Scientist: The target is a bacterial FMN-binding domain-containing protein: MQVTITVADRRITDVAVPQYPDGNGKDQQINASALPVLTKETISAQNADIDMVSGATVTSQGYLESLQSALDQAGLA

The starting minibinder is: MSAESIAILQQQLKIQEKVYEDYKKNPNEEDVEALKTIFSAFVQFYVHENDDKAAKRRLKRDYKKYENDPEKQYKVMKKYVEEAEAAQ

Colleague: Nothing here is measured; every structure and effect on binding is a prediction.

Scientist: Does the binder edit p.Gln11Trp increase binding, decrease it, or leave it unchanged?

Colleague: Predicted binding decreases sharply. Gln11, on helix 1, hydrogen-bonds to the backbone of target Ala32. Tryptophan may be too bulky here, but the candidate has no reliable placement to confirm that. The parent sequence stays.

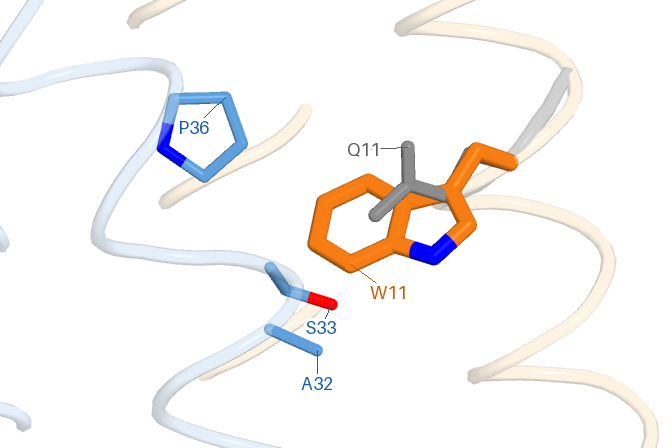
The p.Gln11Trp edit overlaid on the parent's pose, with the old side chain gray, the new one orange, and target Ala32, Ser33 and Pro36 blue. Each close-up shows one of several predicted models, with close polar atoms joined by dashes; the discussion ignores those that don't recur across predictions.

Scientist: Is the candidate with p.Glu4Lys and p.Ile38Val a stronger binder?

Colleague: No, it is predicted to be far weaker, and its position is uncertain. In helix 1, Glu4 forms a salt bridge with target Lys40, which lysine would probably repel. In helix 2, Ile38 rests against target Ile30 and Ser33, and valine has less reach. Either edit could be responsible, and neither is kept.

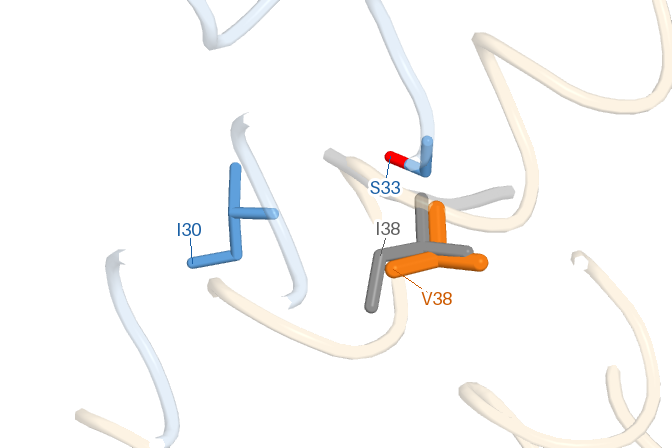
The p.Ile38Val edit with target Ile30 and Ser33.

Scientist: Would p.Asp31Phe with p.Glu49His hurt the binder's grip?

Colleague: Yes, the modelled grip weakens greatly, so both are dropped. Helix 2 loses two acids: Asp31, which pairs with target Lys26, and Glu49, which grazes target Lys40. Losing the salt bridge is a plausible cause, though no dependable complex emerges.

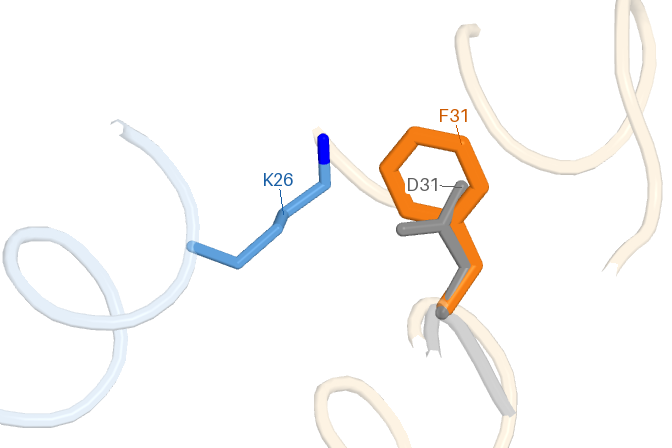
The p.Asp31Phe edit overlaid on the parent's pose, with target Lys26.

Scientist: Do p.Leu59Ile and p.Gln73Arg enhance affinity over the parent sequence?

Colleague: Yes, predicted affinity is enhanced, and both carry forward. These positions, on helices 3 and 4, make no lasting target contact before or after. Elsewhere, binder Asp31 now presses against target Lys26, and binder Thr37 hydrogen-bonds to the backbone of target Gly55, suggesting an indirect effect.

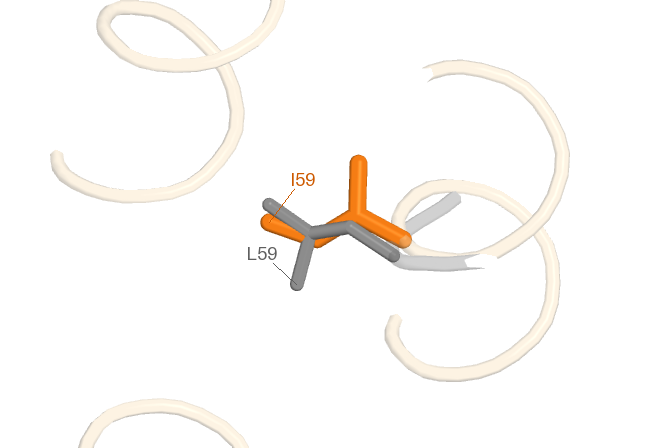
The p.Leu59Ile edit, with no target residue close enough to draw.

Scientist: With p.Gln44Ile and p.Glu49Asp, does the binder hold on as well?

Colleague: No, it is expected to hold far less well, and the parent sequence stands. On helix 2, isoleucine preserves Gln44's packing against target Val37 and Val53, but cannot make its hydrogen bonds to target Glu41 and the Met52 backbone. Binder position 49 trades packing for a salt bridge with target Lys40, while binder Glu4 loses its own bridge there and Asp31 loses its new packing. I suspect the missing hydrogen bonds, although the edits aren't separated.

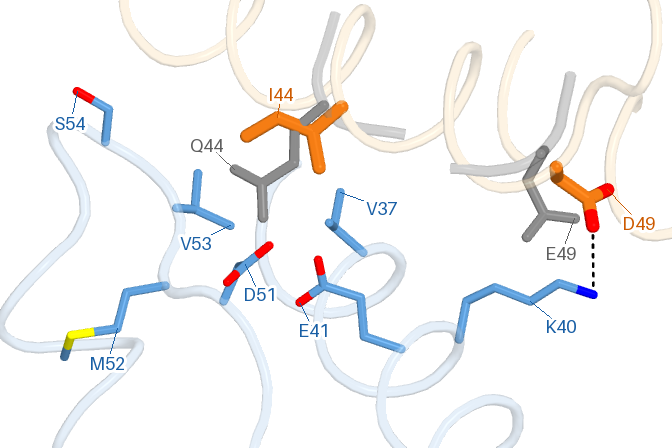
The p.Gln44Ile and p.Glu49Asp edits, with target residues including Val37, Lys40, Glu41, Met52 and Val53.

Scientist: After p.Gln44Arg and p.His48Arg, does binding go down?

Colleague: Yes, computed binding falls steeply, and both are discarded. His48, a turn beyond Gln44, lies against target Lys40 and Glu41 and hydrogen-bonds to target Ser44. Two long, positive side chains may fit poorly despite the nearby acid, but their contacts can't be assigned reliably.

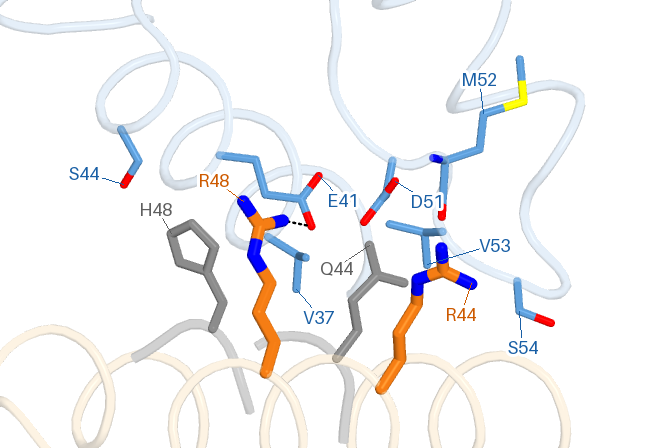
The p.Gln44Arg and p.His48Arg edits, with target residues including Val37, Glu41, Ser44 and Met52.

Scientist: How would you classify the effect of p.Lys79Glu with p.Ala84Val?

Colleague: Predicted binding increases, and both join the parent sequence. Neither helix 4 position steadily touches the target, before or after, so the contacts don't explain the gain.

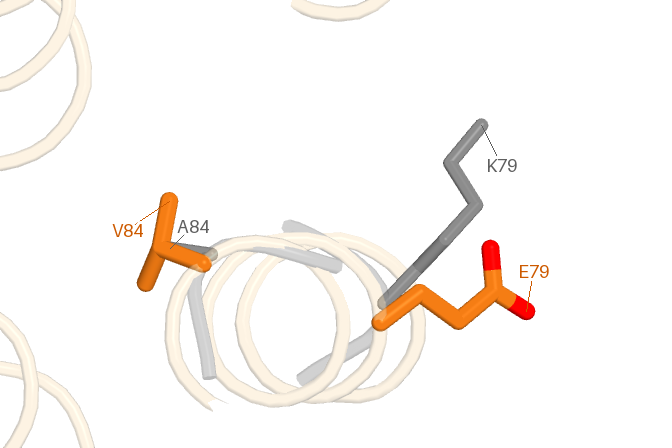
The p.Lys79Glu and p.Ala84Val edits, with no target residue close enough to draw.

Scientist: Do p.Gln11Ile and p.Gln44Val make a stronger binder?

Colleague: No, a much weaker one by prediction, so neither stays. In the parent sequence, Gln11 bonds to target Ala32, and Gln44 to target Glu41 and the backbone of Asp51 and Met52. Nonpolar side chains cannot supply those hydrogen bonds, which may be why no convincing bound arrangement appears.

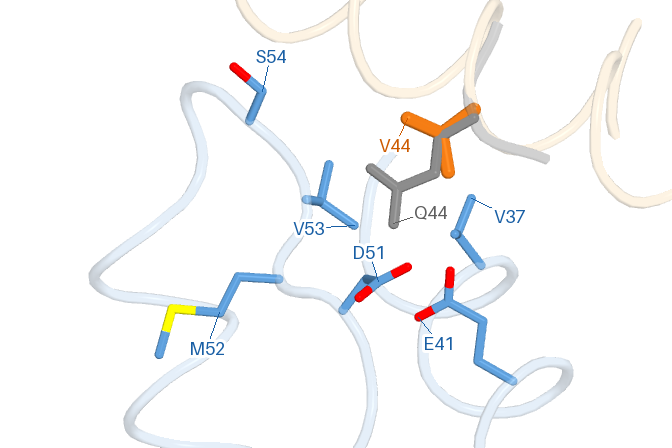
The p.Gln44Val edit, with target residues including Val37, Glu41, Asp51, Met52 and Val53.

Scientist: Would p.Ala34Met with p.His48Tyr hurt the grip?

Colleague: Yes, the predicted grip is far weaker, and both are rejected. Helix 2's small Ala34 sits against target Ile30, where methionine may crowd it. Tyrosine may not reproduce histidine's bond to target Ser44. With the candidate's placement unresolved, both ideas remain guesses.

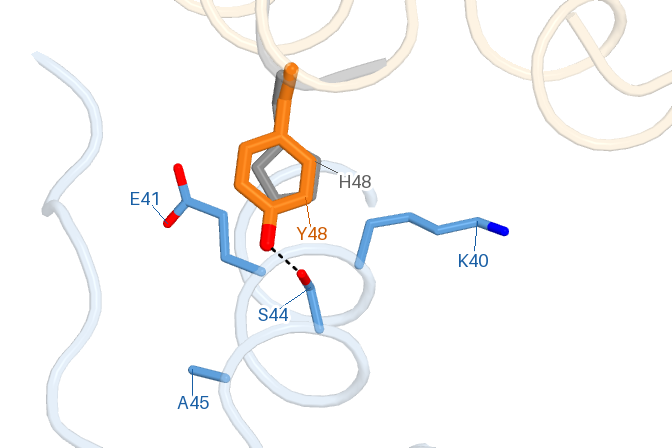
The p.His48Tyr edit with target Lys40, Glu41, Ser44 and Ala45.

Scientist: Does the candidate with p.Ser5Trp and p.Gln12Glu show enhanced affinity?

Colleague: No, modelled affinity is greatly diminished, so it is set aside. Binder Ser5 brushes target Lys40, whereas tryptophan finds no steady partner. Glu12 still packs against and hydrogen-bonds to target Ser33, but lacks Gln12's bond to its backbone, perhaps because glutamate has no amide donor. Binder Ile8 also loses its packing against target Pro36, and Gln11 its bond to target Ala32, suggesting that helix 1 sits differently.

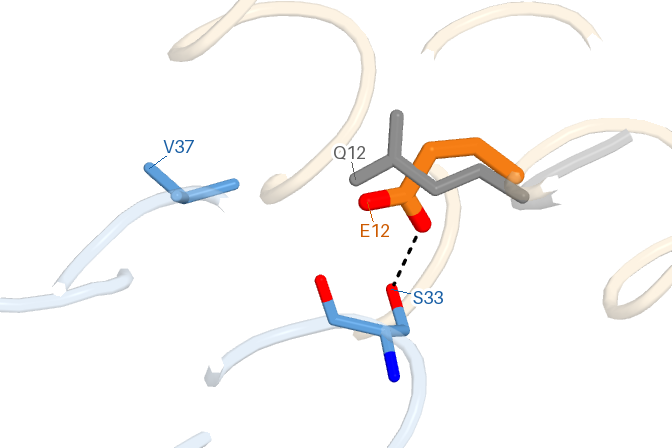
The p.Gln12Glu edit with target Ser33 and Val37.

Scientist: Does the p.Glu30Gln candidate still hold on as well?

Colleague: No, it is predicted to hold less well, so Glu30 stays. This helix 2 residue hydrogen-bonds to target Asn24 and leans on target Lys26, while glutamine keeps no stable contact. Their sizes are similar, so the negative charge probably matters.

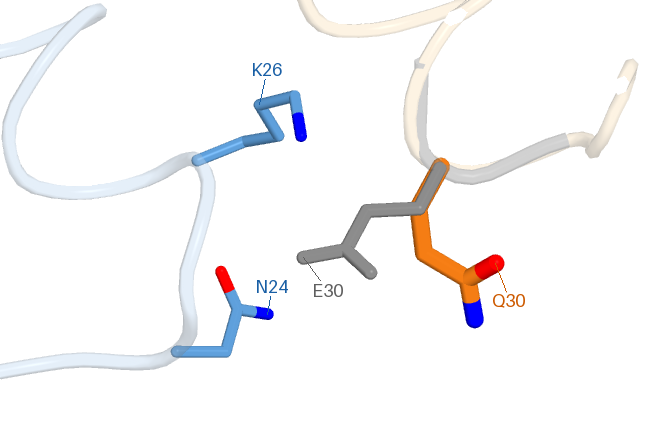
The p.Glu30Gln edit with target Asn24 and Lys26.

Scientist: Does binding drop after p.Asp22Phe and p.Ala34Ser?

Colleague: Yes, predicted binding drops a long way, and neither is retained. Phenylalanine removes helix 1's salt bridge to target Lys26, and serine puts a hydroxyl where alanine meets the target's nonpolar Ile30. Either could hurt, but the new complex is too uncertain to read.

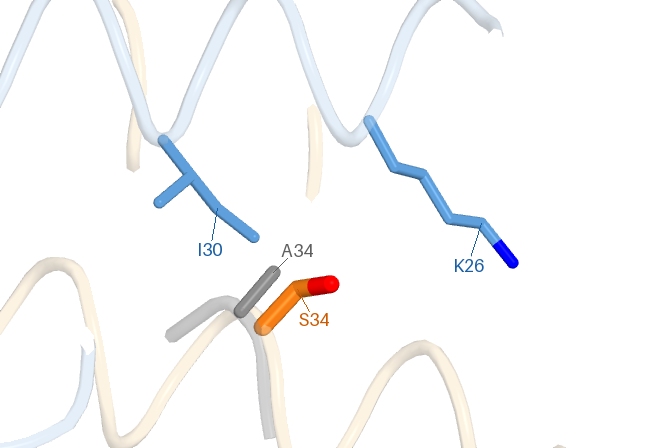
The p.Ala34Ser edit with target Lys26 and Ile30.

Scientist: With p.Lys18Ser, is binding increased, decreased or unchanged?

Colleague: Increased, by prediction, and this becomes the parent sequence. On helix 1, Lys18 only skims target Gln29, whereas serine hydrogen-bonds to it. A short polar side chain may be easier to hold in place than a flexible lysine.

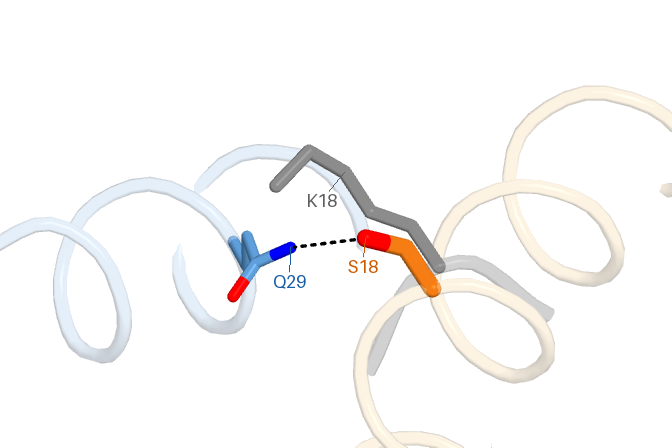
The p.Lys18Ser edit with target Gln29.

Scientist: Is the candidate with p.Gln16Met and p.Phe45Leu stronger?

Colleague: Yes, it is modelled as stronger, and both are kept. Position 16, on helix 1, has no steady target contact either way. On helix 2, Leu45 retains phenylalanine's contacts with target Val37 and Lys40, but not Pro36. Binder Glu4 and Ile8 gain packing against target Lys40, and binder Asp22 against target Lys26, while binder Gln11, Ser18 and Glu30 lose their hydrogen bonds to the target. The helices may settle differently, but neither edit can take sole credit.

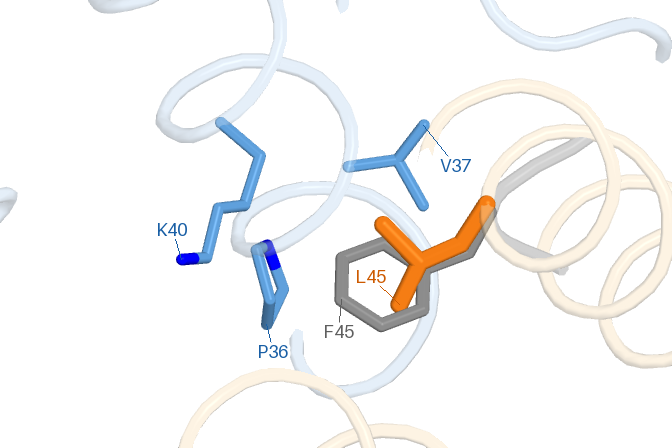
The p.Phe45Leu edit with target Pro36, Val37 and Lys40.

Scientist: Would p.Ala41Lys with p.Glu49Lys loosen the grip?

Colleague: Yes, severely in the prediction, so both are dropped. Binder Ala41 nestles against target Ser33, probably leaving little room for lysine, and Lys49 could repel target Lys40. There is no trustworthy complex to check this against.

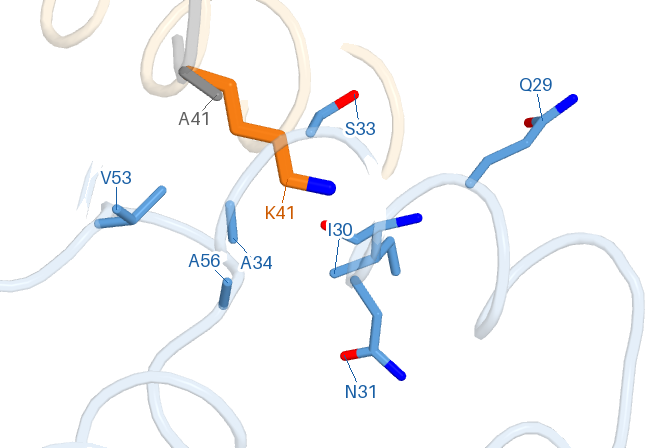
The p.Ala41Lys edit, with target residues including Ile30, Ser33, Ala34 and Val53.

Scientist: Do p.Val19Thr and p.His48Arg enhance affinity?

Colleague: No, computed affinity is diminished, and the parent sequence remains. Helix 1's Val19 packs against target Lys26 and Gln29, which the more polar threonine hardly contacts. Arg48 keeps histidine's contact with target Glu41 and adds a hydrogen bond to target Ser44. Binder Ser40 and Glu49 gain packing against target Ser54 and Lys40, respectively, but binder Glu4, Ile8 and Asp22 lose their recently gained packing. The helix 1 losses may outweigh the helix 2 gains.

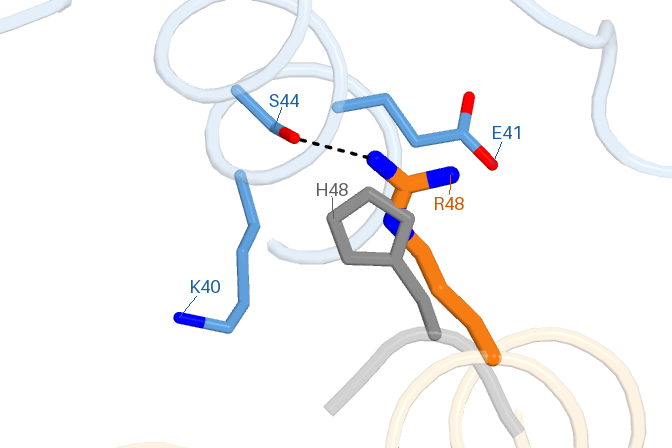
The p.His48Arg edit with target Lys40, Glu41 and Ser44.

Scientist: Which design is best overall?

Colleague: The one combining p.Gln16Met, p.Lys18Ser, p.Phe45Leu, p.Leu59Ile, p.Gln73Arg, p.Lys79Glu and p.Ala84Val. It is predicted to be far better than the start, with a confidently modelled interface: MSAESIAILQQQLKIMESVYEDYKKNPNEEDVEALKTIFSAFVQLYVHENDDKAAKRRIKRDYKKYENDPEKRYKVMKEYVEEVEAAQ

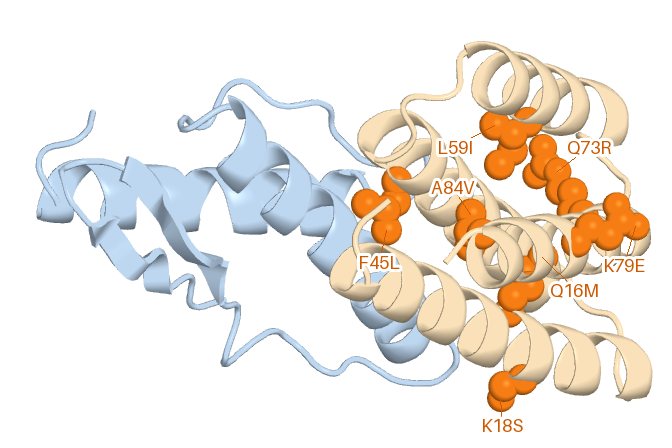
The final complex, with the target pale blue, the binder pale orange, and side chains that differ from the start as orange spheres.

Scientist: What does this target want from a binder?

Colleague: The predictions favor an interface on helices 1 and 2, with acids facing the target's lysines: Glu4 for Lys40, and Asp22, Glu30 and Asp31 around Lys26. They favor nonpolar packing from binder Ile8, Ile15, Val19, Ile38 and Leu45, with small residues at 34 and 41. Binder Gln12, Thr37 and Gln44 supply hydrogen bonds to the target's backbone, His48 rests against target Glu41, and serine is preferred to lysine at binder position 18.

They disfavor removing those acids, enlarging those alanines, or replacing binder Gln11 or Gln44 with hydrophobic residues, though much of that evidence comes from paired edits. Positions away from the interface can also improve predicted binding.